# Side-chain replacements in an antibody Fv against a Peptoniphilus HicB family protein

The starting design is an antibody Fv modelled against a HicB family protein from Peptoniphilus, possibly a single domain of it. Its light chain lies across a target loop, strand and helix, while its heavy chain meets the same loop.

Target: MKLLKYKNLSGSYTFDSRDNVYIGKILGIEGFFSFFGDTEEEAIQDFREACKCYLEYSEPSVKD

Starting design: VH: EVQLVQSGAEVKKPGSSVKVSCKASGGTFRDLTISWVRQAPGQGLEWMGVINLFKGKTNYAQKFQGRVTITADESTSTAYMELSSLRSEDTAVYYCARFDFDDGEKDSWGQGTLVTVSS VL: NFMLTQPHSVSESPGKTVTISCTRSSGKIRWFPVQWYQQRPGSAPTTVIYEFIKRASGVPDRFSGSIDSSSNSASLTISGLKTEDEADYYCQSWDISRSAIVFGGGTKLTVL

Folding the sequences together gives this model.
């Protein structure tokens, strides 16, 4: 499991050997927001694009 | 492990309201997110709305905005869905369902409540 | 503000394989995890696949999920079909702008 950051958001991802894909999610937000890449570089870029989407339409990220 | 048990079938007249209950057991009620989903005879599943008990927030499908009210009573571990201004097309089985945003394996469904709106 | 489109029905013989598609009309499907539910006649739905590819507890490994970003779709694949698999199957995903849940129209699977 590797960690990513984009502005105030964090993400984690792993390699799924069954589907040969990097899969991850944005951490610490309400709801599930995933990202994918066939390569590690593509997954990191998709994480950034997912974060931009979340921040643009963000629901209040009220933690606990 | 969370179990959802709903109130019994109801027959209603057009223009009236119905309030369906959904009692939860086997978990911590205030941590649950409870949705209401209906299914008209021979039709698909239609999401109506949700209550997030942890945050005390509700969200309703646009189609039902203004007609549906979802509430909960923590002392009885029971969620409620009330649908007003009933019409014949509201005849359906109404389900409560627990959907877990962090772990979909914990999803569970109530047994369903048939509401019949007869003219 | 989006739709999930499934084939209306599919049929196949015992022992064969079927794939049920679920196409998202707007927004990128890969960002909004897809669940798959099985509903037998007269019963409440039950989870088969969650988070695109993960099998729910007790679900046989002949059920699998996949995602195709280029077609903006997710799929449920059932191999080694058995008569007990005859059911309606629904995909489900989220609408980020409203924090709402959307179900696909459902697919009736007939095993002949």

Every structure and outcome here comes from a model's prediction, not from an experiment. Numbering is sequential along each chain.

Light W31 rests against target F33 and helix residues E49, A50 and C53, and pairs its backbone with target S34. Light R30 forms a salt bridge with target D46, and nonpolar light residues cover target F32, F33 and F36. Heavy N52 and K55 engage target E30, while heavy F101 lies against target G31.

Each step modifies the incumbent, the best design so far.

## Step 1: heavy F to Y at position 54

This replacement is predicted to be neutral, so the incumbent stays. Heavy F54 has no stable target contact, and tyrosine only grazes target E30. Light R98 picks up target F33, without evident benefit.

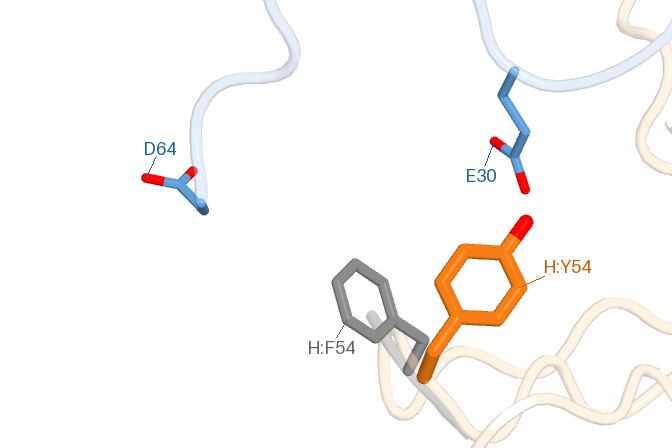
Heavy F to Y at position 54 near target E30 and D64, with the old side chain gray, the new one orange and target residues blue. Each close-up shows one of several predicted models, with close polar atoms joined by dashes; the text follows the consensus of the predictions, so the two can differ.

## Step 2: light R to D at position 30

Aspartate comes out far behind in the prediction. Light R30 lies against target F36 and pairs with target D46, whereas the variant cannot be placed reliably. A short acid facing D46 probably turns attraction into repulsion.

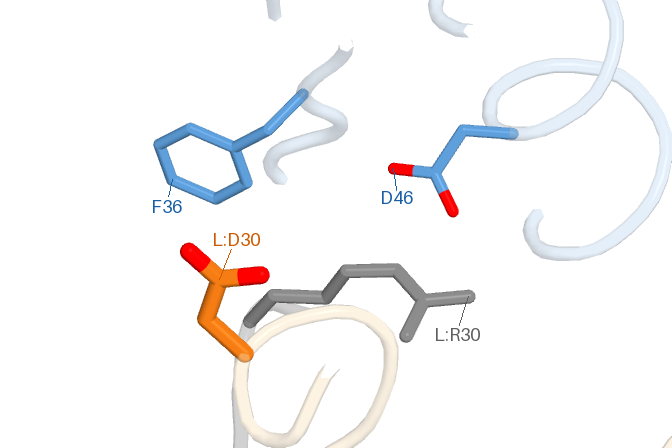
Light R to D at position 30, with target F36 and D46.

## Step 3: light S to K at position 97

Lysine is predicted to boost binding and joins the incumbent. Serine makes no lasting contact, but the longer side chain reaches Y57 on the target helix. Heavy F101 also gains target E30, and heavy D102 gains target L27 and G28, so the benefit may be spread across both chains.

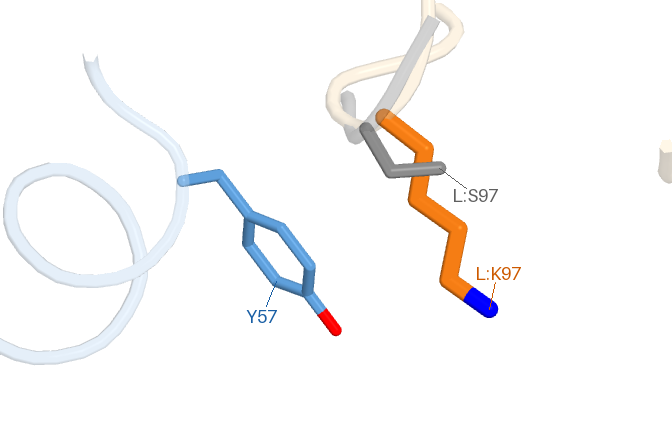
Light S to K at position 97, with target Y57.

## Step 4: light I to N at position 53

This change is predicted to be deleterious and is dropped. Isoleucine's packing against target D16 and I23 gives way to a hydrogen bond with target D19, and heavy F101 and D102 lose contacts. The polar bond apparently cannot replace the nonpolar fit.

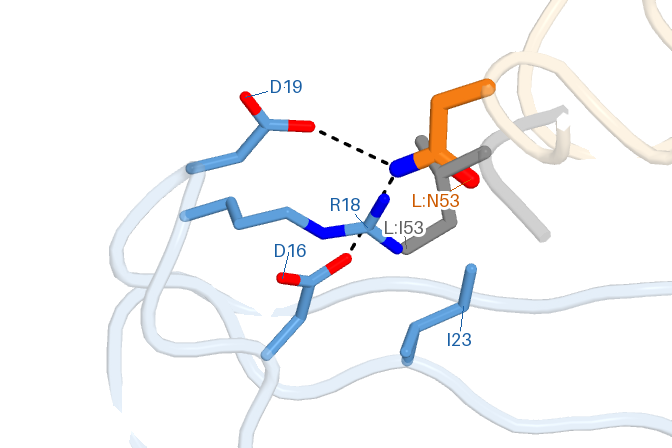
Light I to N at position 53, with target D16, R18, D19 and I23.

## Step 5: light F to E at position 52

Glutamate is predicted to diminish binding sharply. Light F52 sits against target F36, and the variant has no dependable binding arrangement. Putting a charge against that aromatic surface is probably costly.

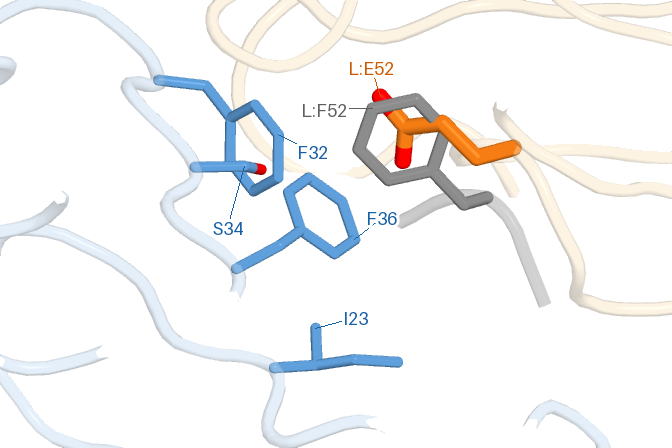
Light F to E at position 52, with target I23, F32, S34 and F36.

## Step 6: heavy D to R at position 102

The prediction puts arginine behind the incumbent. Aspartate touches target L27 and hydrogen-bonds with target K25 and G28, while arginine bonds to the backbone of target I29 instead. Heavy K55 gains a salt bridge to target E30, but light W31, E51 and W94 lose contacts, suggesting that the larger residue unsettles the wider interface.

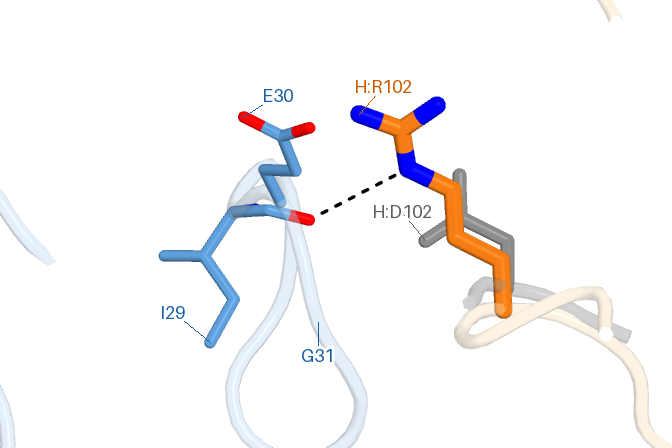
Heavy D to R at position 102, with target I29, E30 and G31 and the old binder superimposed on the new pose.

## Step 7: light R to N at position 30 and light K to M at position 97

Together these replacements are predicted to be strongly deleterious. In the incumbent, light R30 pairs with target D46 and light K97 leans on target Y57; the variant finds no convincing placement. Losing the salt bridge would fit step 2, but neither replacement is tested alone.

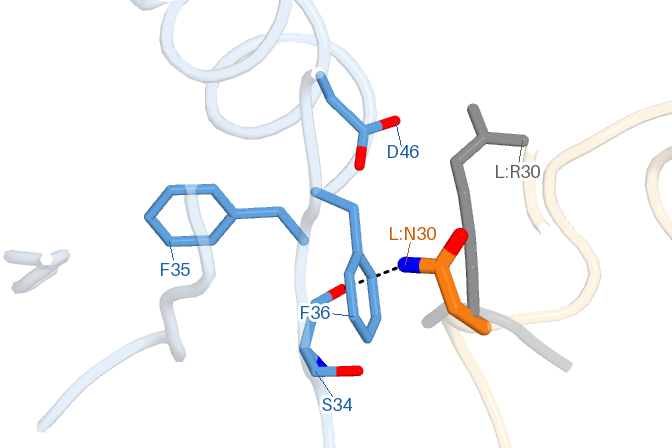
Light R to N at position 30, with target S34, F35, F36 and D46.

## Step 8: light F to N at position 32

Asparagine falls far behind in the prediction. Light F32 lies against target F33, and without it the Fv's position becomes uncertain. A small amide is presumably poor cover for that ring.

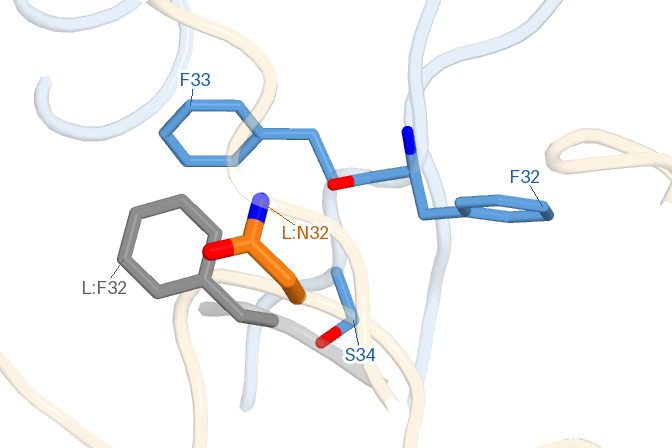
Light F to N at position 32, overlaid on the earlier design's pose, with target F32, F33 and S34.

## Step 9: heavy F to Y at position 101

Tyrosine comes out ahead in the prediction and is carried forward. Either ring covers target E30, G31 and F32, and light R30 regains packing against target D46. The hydroxyl may suit this partly polar loop, but the local contacts do not explain the gain.

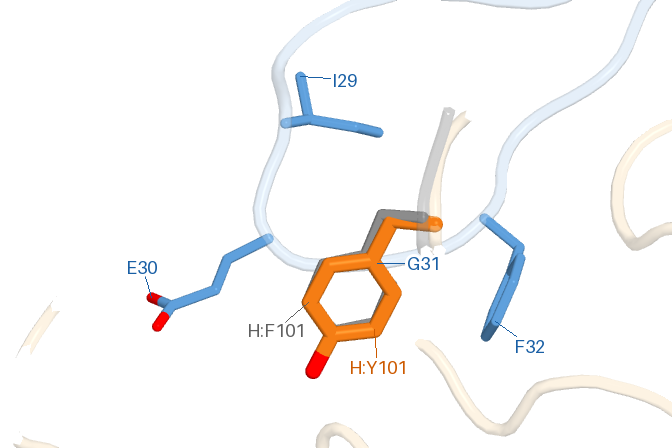
Heavy F to Y at position 101, with target I29, E30, G31 and F32.

## Step 10: light R to Y at position 55

The predicted effect is neutral, and arginine stays. Light R55 sits near the like charge of target R18, whereas tyrosine rests against R18 and hydrogen-bonds to it. The chemistry looks friendlier, so perhaps this spot contributes little.

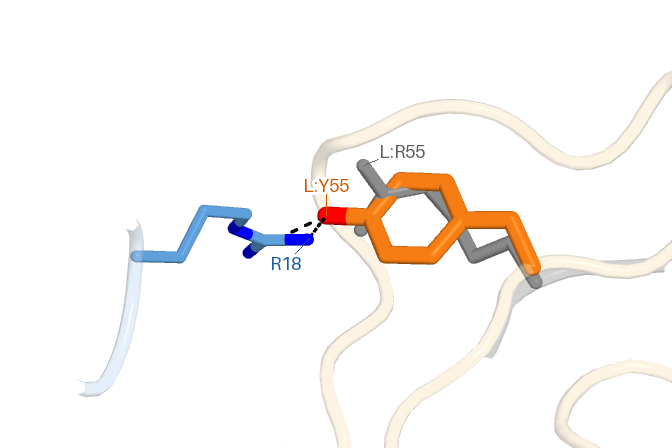
Light R to Y at position 55, with target R18.

## Step 11: heavy Y to E at position 101 and light I to M at position 96

This pair is predicted to diminish binding and is set aside. Heavy E101 keeps target G31 and F32 and bonds to the G31 backbone, but both it and heavy N52 lose target E30. Light M96 adds target C53 and Y54 to isoleucine's partners, F33 and Y57. Repulsion between the glutamates is plausible, though the two effects cannot be separated.

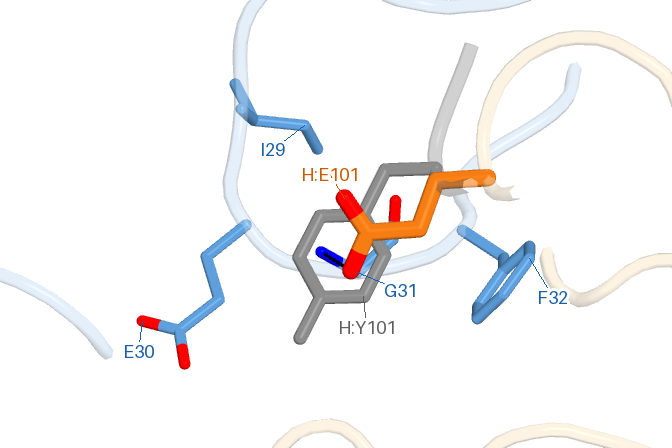
Heavy Y to E at position 101, with target I29, E30, G31 and F32.

## Step 12: light F to Y at position 52

Tyrosine comes out level in the prediction, leaving the incumbent unchanged. Light F52 here only brushes target I23 and S34; tyrosine meets target I23 and F36 and hydrogen-bonds to S34. Contacts lost by light R30, P33 and I53 may offset this. Alongside step 5, it suggests that either ring will do.

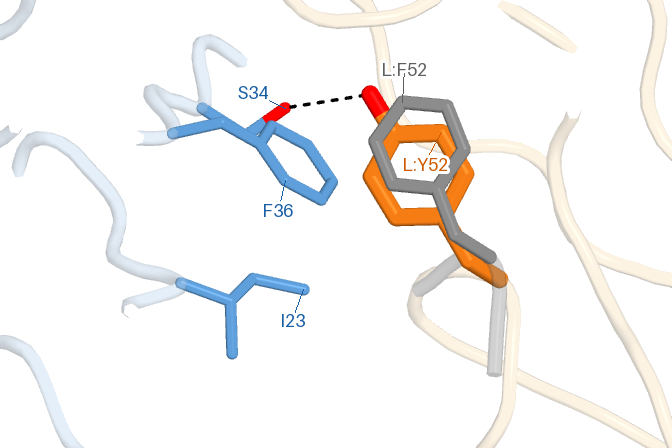
Light F to Y at position 52, with target I23, S34 and F36.

## Step 13: light I to K at position 96

Lysine here is predicted to be severely deleterious. Isoleucine nestles against target F33 and Y57, and the variant yields no trustworthy complex. The likely problem is burying a charge among those rings.

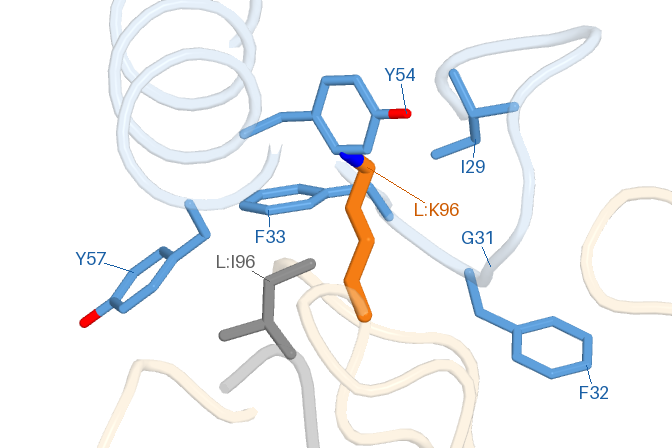
Light I to K at position 96, overlaid on the earlier design's pose, with target F32, F33, Y54 and Y57.

## Step 14: heavy K to N at position 55 and light K to Y at position 54

The combination is predicted to be beneficial and becomes the incumbent. Heavy N55 hydrogen-bonds to target E30, which the lysine was only resting against. Light Y54 skims target T14 and I23 and removes a positive charge near target K25. Either change, or both, could be responsible.

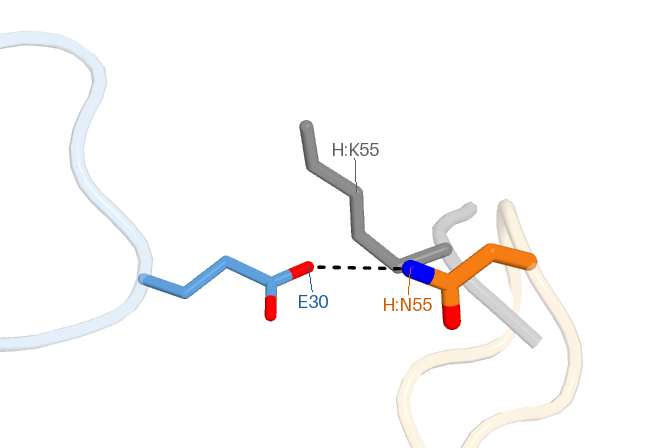
Heavy K to N at position 55, with target E30.

## Step 15: heavy N to T at position 55 and light I to W at position 96

These replacements land far behind the incumbent in the prediction. Heavy T55 loses the bond to target E30. Light W96 keeps target F33 and Y57 and spreads onto E30, G31 and Y54, while heavy D102 and light P33 lose contacts. Crowding by tryptophan and the missing bond are both possible causes.

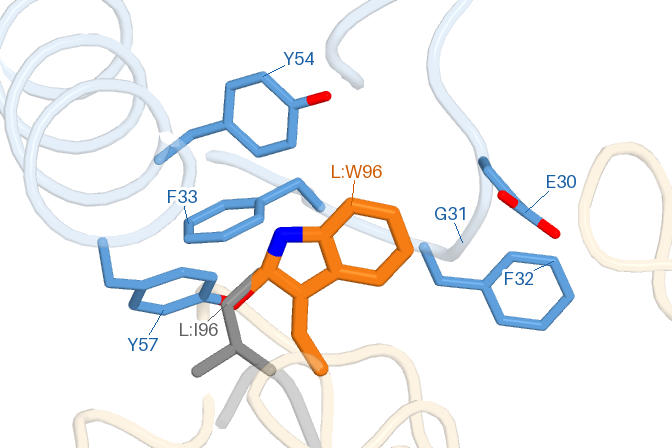
Light I to W at position 96, with target E30, G31, F33, Y54 and Y57.

## The resulting design

The best design is the one from step 14, which comes out far ahead of the start in the prediction. It carries heavy N55, heavy Y101, light Y54 and light K97, and its interface is modelled with confidence.

Final design: VH: EVQLVQSGAEVKKPGSSVKVSCKASGGTFRDLTISWVRQAPGQGLEWMGVINLFNGKTNYAQKFQGRVTITADESTSTAYMELSSLRSEDTAVYYCARFDYDDGEKDSWGQGTLVTVSS VL: NFMLTQPHSVSESPGKTVTISCTRSSGKIRWFPVQWYQQRPGSAPTTVIYEFIYRASGVPDRFSGSIDSSSNSASLTISGLKTEDEADYYCQSWDIKRSAIVFGGGTKLTVL

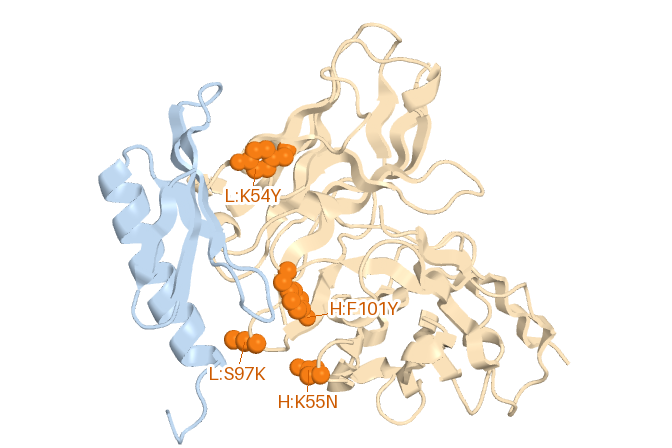
The whole final complex, with the target pale blue, the binder pale orange and side chains that differ from the start as orange spheres.

## What this target wants from a binder

The predictions favor nonpolar cover for target F32, F33, F36 and Y57. That means rings at light 32 and 52 and a moderately sized hydrophobic residue at light 96, alongside light W31, which is central but never varied. They also favor isoleucine at light 53, arginine at light 30 opposite target D46, and lysine at light 97 reaching target Y57.

Along the target loop from L27 to F32, the preferred heavy chain offers Y101, a short acidic D102, and polar partners for target E30 in N52, N55 and K57.

The predictions argue against charge at light 52 or 96, a small polar residue at light 32 or 53, and charge reversal at light 30 or heavy 102. Extra contacts at one position are a poor guide when others are lost elsewhere.